# Minibinder design against a putative toxin from Butyrivibrio crossotus

The target was the putative toxin component of a Butyrivibrio crossotus toxin-antitoxin system, possibly a single domain of it.

Target sequence: MTPEEIIDLAKDFRQCYNTNDAIEVANSIGINVIMRKQNTDDFKAHIVKFDKYTPFICVNENFSPVSRNVLCAHELGHAILHEDTVYNQFDTSTDMIKQKQEYEANLFAVAFLCDEDEFNMPFSQMNNYVLKRILDENIYV

Starting minibinder: SEKEEQMLLVAIAEIASDIIMAYRGFETPEEMAEDVKEILSEVPPENKELFKELFNDFIDHLKEAYKNNPKIQEILKIVEEAFDEFMNQ

Here is the predicted structure of the unmutated complex.
């Protein structure tokens, strides 16, 4: 998918469900969101997919509600864009494939959570460093 | 029931999360084994046979998918040992 297609998809999900609550949207499309209490230095979120079963998003409950939504939006991006997401956490393929998937998930998350007019730059022109900074500003306990 | 199966799949997803954390170095294999044993302890006895089927599907899939990754294979052995112990109770 192109960056523009990812942005349009994220905006469509937000508009279709009339919310930027990623946990609500995930559950609405059949992706179970599971809260786990873990050390916030060690665990933020994972996506888990079994062969024939619907994906699960595991989120660390010890982050703030705002932060849990940001973390879930990133994993929701993987669930929608990256078919074999269970294995992304273990994938030993080239760093470029892994970096591309992370860029795409971050782009989805920013486009889903934020309004484009909040920024002096279109989402499609944001690199992964900019996208990650926007998301990370909202990750706290 | 479908609700019972879903509850057991949540347990497997929690085990998968521990495997990921151990692989990434966020918990030691010993910490992972303790967390896995705690998750297993919450499986109702009446669901043990159904859980065994779901767990075996899960673990066999990971073994094949990552057969060339010795670090993952070592982690999976530890998870299987905890599972075998649970089944022998």
């Amino acid at each position: 998918m192109t960056p523009e297609e990812i942005i349009d998809l994220a905006k469509d999900f937000r508009q279709c469900y009339n919310t930027n609550d990623a946990i609500e949207v995930a559950n609405s499309i059949g992706i179970n969101v599971i809260m786990r209490k873990q050390n916030t230095d060690d665990f933020k979120a994972h996506i888990v997919k079994f062969d024939k079963y619907t994906p699960f998003i595991c989120v660390n409950e010890n982050f703030s509600p705002v932060s849990r939504n940001v973390l879930c939006a990133h994993e929701l991006g993987h669930a929608i864009l990256h078919e074999d997401t269970v294995y992304n956490q273990f994938d030993t393929s080239t760093d470029m494939i892994k970096q591309k998937q992370e860029y795409e998930a971050n782009l989805f998350a920013v486009a889903f959570l934020c309004d484009e007019d909040e920024f002096n730059m279109p989402f499609s022109q944001m690199n992964n460093y900019v996208l990650k900074r926007i998301l990370d500003e909202n990750i706290y306990v | 029931s479908e609700k019972e199966e879903q509850m057991l799949l949540v347990a497997i997803a929690e085990i998968a999360s521990d495997i990921i954390m151990a692989y990434r170095g966020f918990e030691t294999p010993e910490e992972m084994a303790e967390d896995v044993k705690e998750i297993l302890s919450e499986v109702p006895p009446e669901n043990k046979e159904l859980f065994k089927e779901l767990f075996n599907d899960f673990i066999d899939h990971l073994k094949e998918a990552y057969k060339n990754n010795p670090k993952i294979q070592e982690i999976l052995k530890i998870v299987e040992e905890a599972f075998d112990e649970f089944m022998n109770q």

All structures here were predicted, and every binding outcome was computed from their interfaces rather than measured.

## 1. Y66H

The Y66H mutant was predicted to bind about as tightly as the starting design, which remained the running best. In the binder's third helix, Y66 had rested against target F90 and hydrogen-bonded to the backbone of target Y87. Histidine kept only the F90 contact, while binder R24 gained a hydrogen bond to the target's Q89 backbone. The tyrosine's bond appeared dispensable.

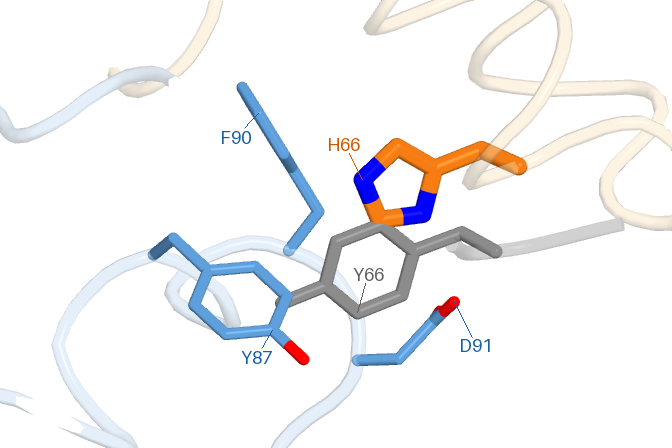
Y66H beside target Y87, F90 and D91, with the old side chain in gray, the new one in orange and target residues in blue. Each close-up shows one of several predicted models, with close polar atoms joined by dashes; only those that persist from model to model count as bonds in the text.

## 2. I19M, L54M, Y66M

Together, I19M, L54M and Y66M left predicted binding essentially unchanged and were not kept. M19, in the first helix, met target F90 as isoleucine had, while M54, in the third, lost a faint contact with target Y53. M66 traded the tyrosine's hydrogen bond for packing against target V86 and Y87 and still reached F90. That phenylalanine seemed to accept various nonpolar partners.

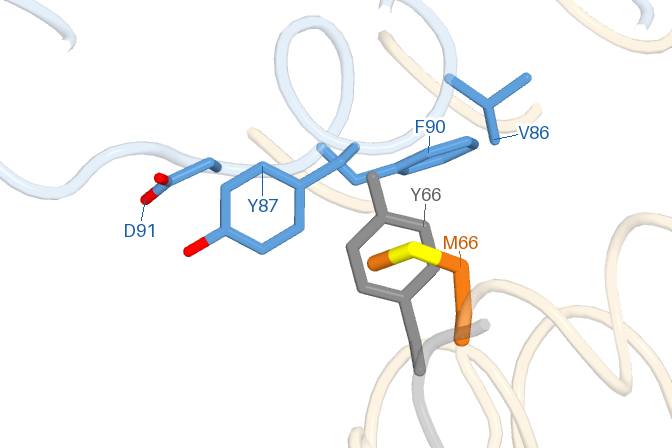
Y66M with target V86, Y87, F90 and D91.

## 3. V10G, E27M, A65K

The mutant carrying V10G, E27M and A65K was predicted to bind more tightly and became the running best. In the first helix, V10 had leaned on target I34, whereas glycine only grazed I34 and F56. Loop residue M27 brushed target Q38, and K65, in the third helix, had no lasting partner.

Elsewhere, binder D35 in the second helix gained a salt bridge with target R36. Removing the valine may have let the binder settle differently, but no substitution was tested alone.

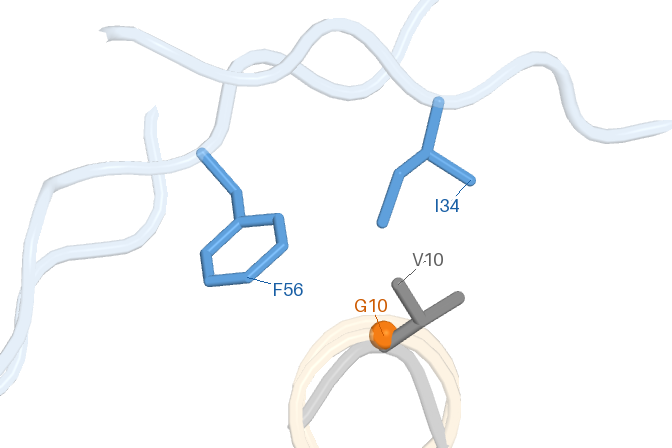
V10G next to target I34 and F56.

## 4. D18Q

D18Q weakened predicted binding and was discarded. D18, in the first helix, had formed a salt bridge with target R36, but neutral glutamine only skimmed R36 and Q38. Binder E14 also lost its backbone hydrogen bond to R36, and binder S17 its packing against target R36 and H46. The negative charge probably held the arginine where these neighbors could engage it.

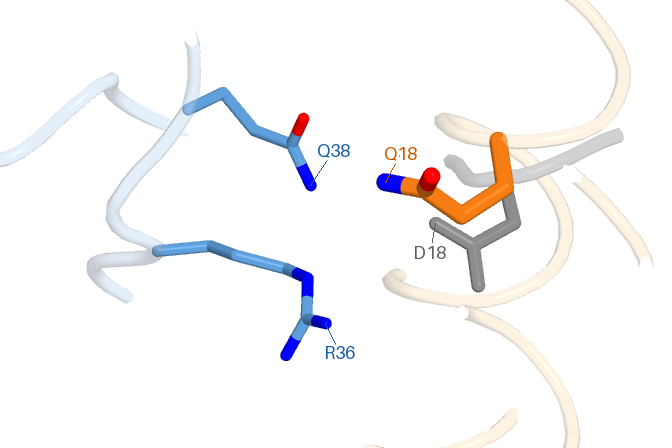
D18Q with target R36 and Q38.

## 5. Q6M, S17K, F58Y

With Q6M, S17K and F58Y, the binder was predicted to bind more weakly, so the running best stood. In the first helix, S17 had hydrogen-bonded to target R36 and H46, whereas lysine merely lay against F43 and H46. M6 added target I34 to the glutamine's N32 contact, and Y58, in the third helix, stayed on target F50.

The binder shifted, and its D18 salt bridge to target R36 broke. A long cation beside that arginine was a plausible cause, though it was not isolated.

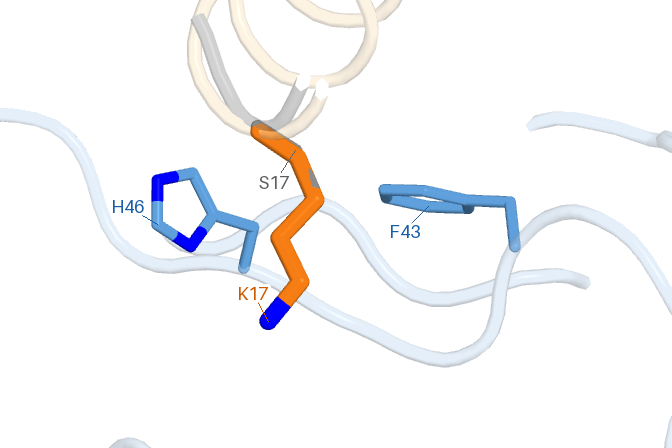
S17K near target F43 and H46, with the old binder laid onto the new pose.

## 6. F26E, F58Y, Y66H

Tighter binding was predicted for F26E, F58Y and Y66H, and all three entered the running best. Loop residue F26 had lain against target D42, which glutamate hardly reached. Y58 preserved the contact with target F50. H66 stayed on target F90 but lacked the hydrogen bond that Y66 had been making to target N88.

Binder E5 gained a hydrogen bond to target Y53 and binder L9 reached F50, while binder D57 and H61 lost their hold on target K52 and D51. Better seating on the aromatic patch may have outweighed these losses. The success of a mutant containing F58Y also made that substitution a less likely culprit in mutant 5.

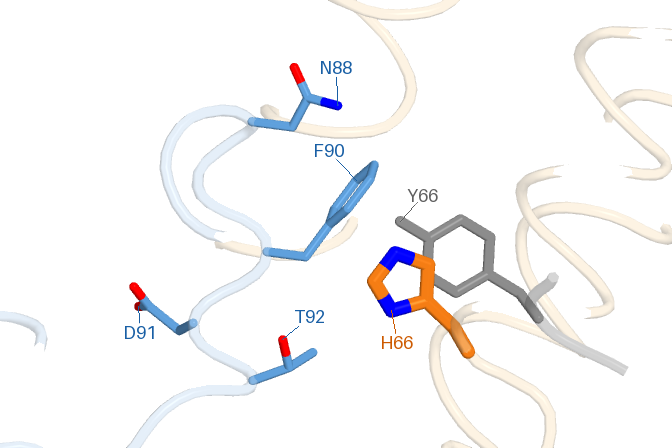
Y66H with target N88, F90, D91 and T92.

## 7. S17G, M21A, D57E

Combining S17G, M21A and D57E gave far weaker predicted binding, and none was retained. G17 made a backbone hydrogen bond to target H46 but lost the serine's contacts with R36. One helical turn along, M21 had covered target Q38 and F43, whereas alanine scarcely reached H46. E57, in the third helix, grazed target K52. Losing the serine hydroxyl and adding a helix-destabilizing glycine may both have hurt.

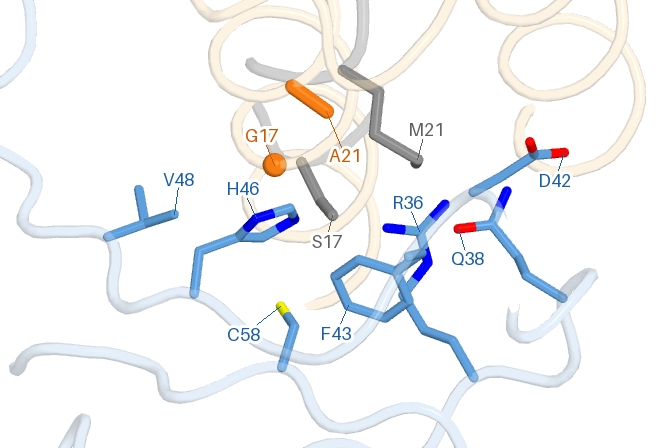
S17G and M21A facing target R36, Q38, F43 and H46.

## 8. I72L

I72L made no appreciable difference to predicted binding and was not adopted. From the fourth helix, leucine contacted target F90 just as isoleucine had, suggesting that either shape suited the ring. Binder H61 gained a hydrogen bond to target D51 without evident benefit.

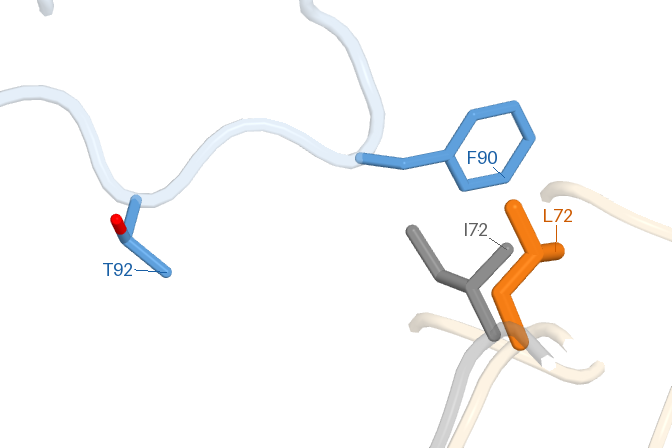
I72L beside target F90 and T92.

## 9. E5D, A13W, L62E

The E5D, A13W, L62E mutant was predicted to bind much more weakly and was set aside. A13, in the first helix, had nestled among target V48, F50 and F56. Tryptophan kept F56 but otherwise lay against N32 and I34, probably too large for the original space. The shorter D5 lost target Y53, and L62E, in the third helix, replaced a nonpolar partner of target F90 with a charge.

Binder L9 also left target F50 and F56, and binder E14 lost its salt bridge to target R36. Any of the three substitutions could have contributed.

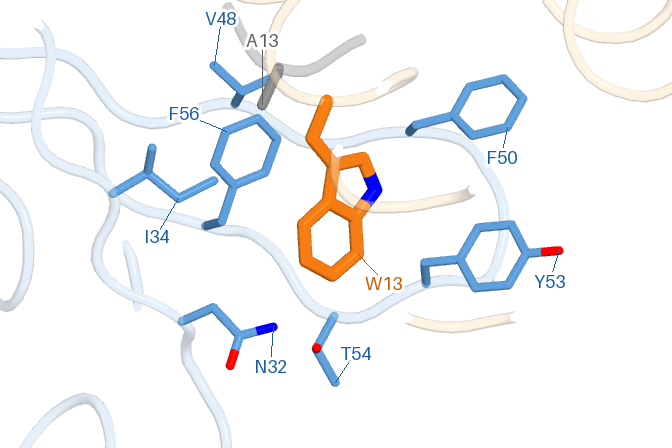
A13W among target N32, I34, V48, F50 and F56.

## 10. M21A

On its own, M21A left predicted binding about level, and the running best kept methionine. Alanine again gave up target Q38 and F43, while binder S17 and E26 gained hydrogen bonds to target H46, perhaps in compensation. This pointed to S17G, D57E or a combined effect as the problem in mutant 7.

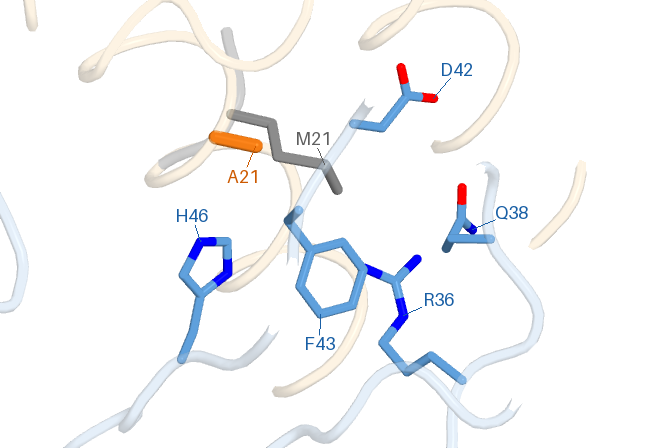
M21A with target Q38, F43 and H46.

## 11. H61E

H61E was predicted to tighten binding and joined the running best. H61, in the third helix, had no persistent contact at this stage. Glutamate lay against target D51 and hydrogen-bonded to its backbone, despite the nearby like charge. Binder K65 then formed a salt bridge with D51, while binder E5 lost its hydrogen bond to target Y53. The lysine probably offset the repulsion between the acids, letting the helix grip this target loop.

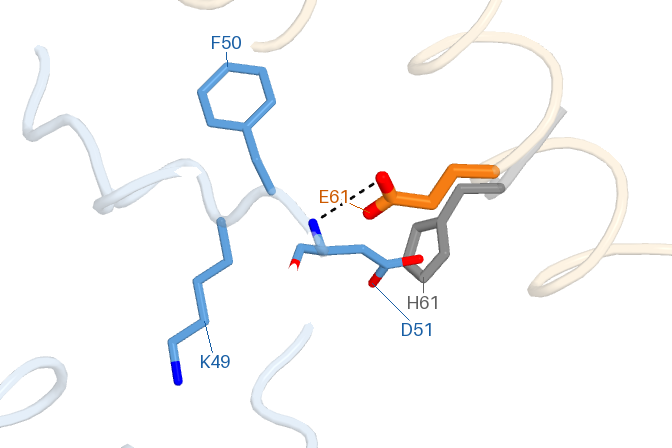
H61E alongside target K49, F50 and D51.

## 12. E14Q, S17G, D57E

Predicted binding became far weaker with E14Q, S17G and D57E, which were dropped. Q14, in the first helix, kept the backbone hydrogen bond to target R36 but could not form the glutamate's salt bridge. G17 lost the serine's hydrogen bonds to target R36 and H46. E57 gained a salt bridge with target K52, which did not rescue the mutant.

Disruption around R36 seemed the likeliest explanation, although S17G and D57E were paired here as in mutant 7 and could not be separated.

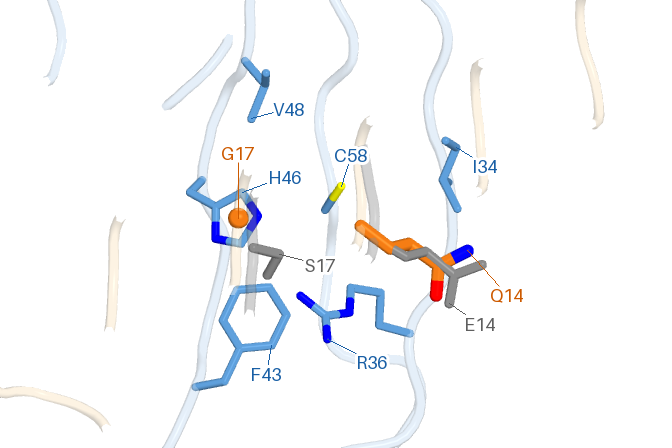
E14Q and S17G near target I34, R36, H46 and V48.

## 13. E26P, D57R, E61R

The mutant with E26P, D57R and E61R was predicted to bind far more weakly, leaving the running best in place. Locally the contacts looked attractive: P26 rested on target D42, R57 hydrogen-bonded to target Y53, and R61 formed a salt bridge with target D51.

However, the hydrogen bond to the D51 backbone disappeared, as did binder K65's salt bridge. Arginines lined up with K65 may have crowded positive charge near target K52, or proline may have strained the binder's loop.

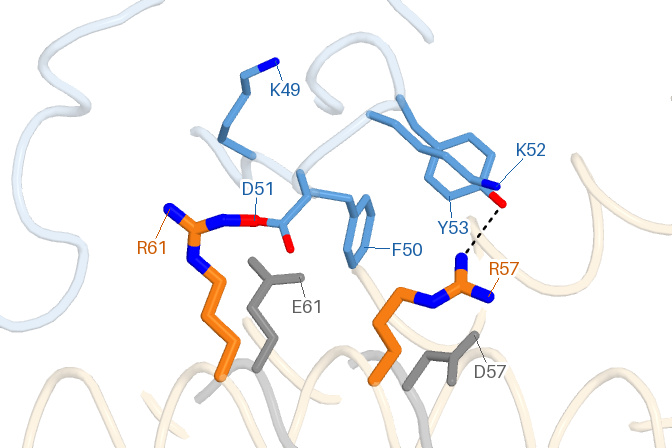
E61R and D57R opposite target D51, K52 and Y53.

## 14. M21A, R24F, D35S

M21A, R24F and D35S together were predicted to bind more weakly and were not carried forward. A21 again lost target Q38 and F43. Late in the first helix, F24 replaced the arginine's hydrogen bond to the target's Q89 backbone with glancing contacts. S35 hydrogen-bonded to target R36 and Q38 but lacked the aspartate's salt bridge. Since M21A alone had been tolerated, the losses may have added up.

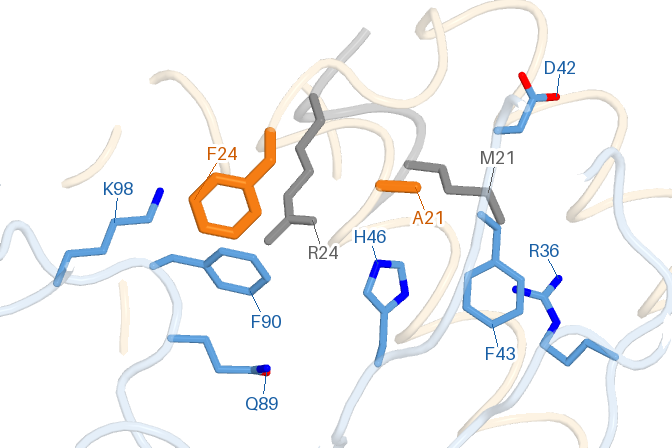
R24F and M21A with target F43, H46, Q89 and F90.

## 15. R24F, E31Q, D35S

Predicted binding held about steady with R24F, E31Q and D35S, so the running best was unchanged. F24 settled against target Q89 and T92, and position 31, in the second helix, remained without a partner. S35 only brushed target R36, suggesting that the D35 salt bridge was expendable, at least with binder M21 present.

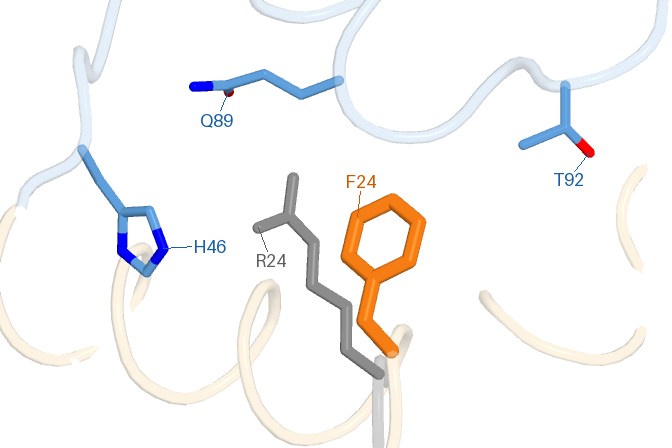
R24F near target H46, Q89 and T92.

## 16. R24F

R24F alone was predicted to bind about as tightly as the running best and was not kept. The ring lay against target Q89 and F90, apparently making up for the arginine's lost hydrogen bond. It was therefore unlikely to explain mutant 14 by itself.

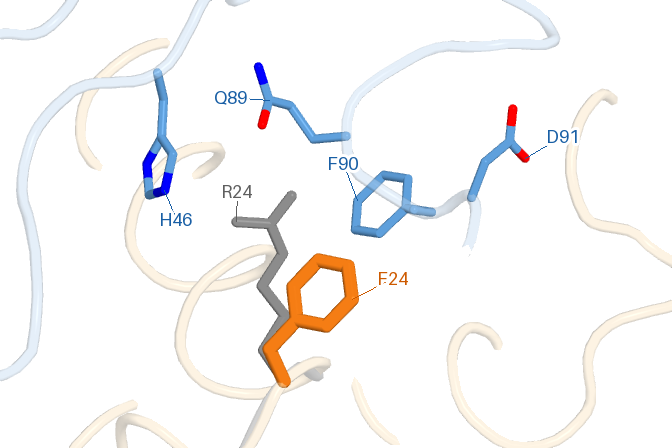
R24F with target H46, Q89, F90 and D91.

## What the predictions favored

The best design overall was mutant 11, which carried V10G, F26E, E27M, F58Y, H61E, A65K and Y66H. It was predicted to bind far more tightly than the start, with a confidently modelled interface.

Final sequence: SEKEEQMLLGAIAEIASDIIMAYRGEMTPEEMAEDVKEILSEVPPENKELFKELFNDYIDELKEKHKNNPKIQEILKIVEEAFDEFMNQ

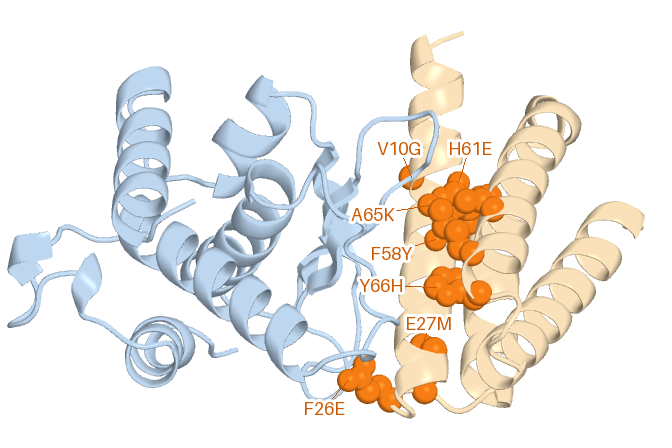
The final complex, with the target in pale blue, the binder in pale orange and side chains that differ from the start as orange spheres.

The predictions favored a first helix that surrounded target R36 with acids at binder positions 14 and 18 and a small hydrogen-bonding serine at 17. The charge on D18 had the most direct support. Along the target's V48, F50, Y53 and F56 surface, the preferred designs kept nonpolar L9 and I12, small A13 and A16, and an aromatic ring at 58. Target D51 was best served by binder E61 together with K65.

Target F90 was enclosed by binder I19, I20, Y23, H66 and I72, and tolerated several uncharged replacements among them. Binder positions 21 and 24 were also forgiving when changed singly.

The predictions argued against neutralizing D18. Less certainly, because these came in combination, they disfavored neutralizing E14, glycine or lysine at 17, a bulky residue at 13, an acid at 62, and arginines at 57 and 61.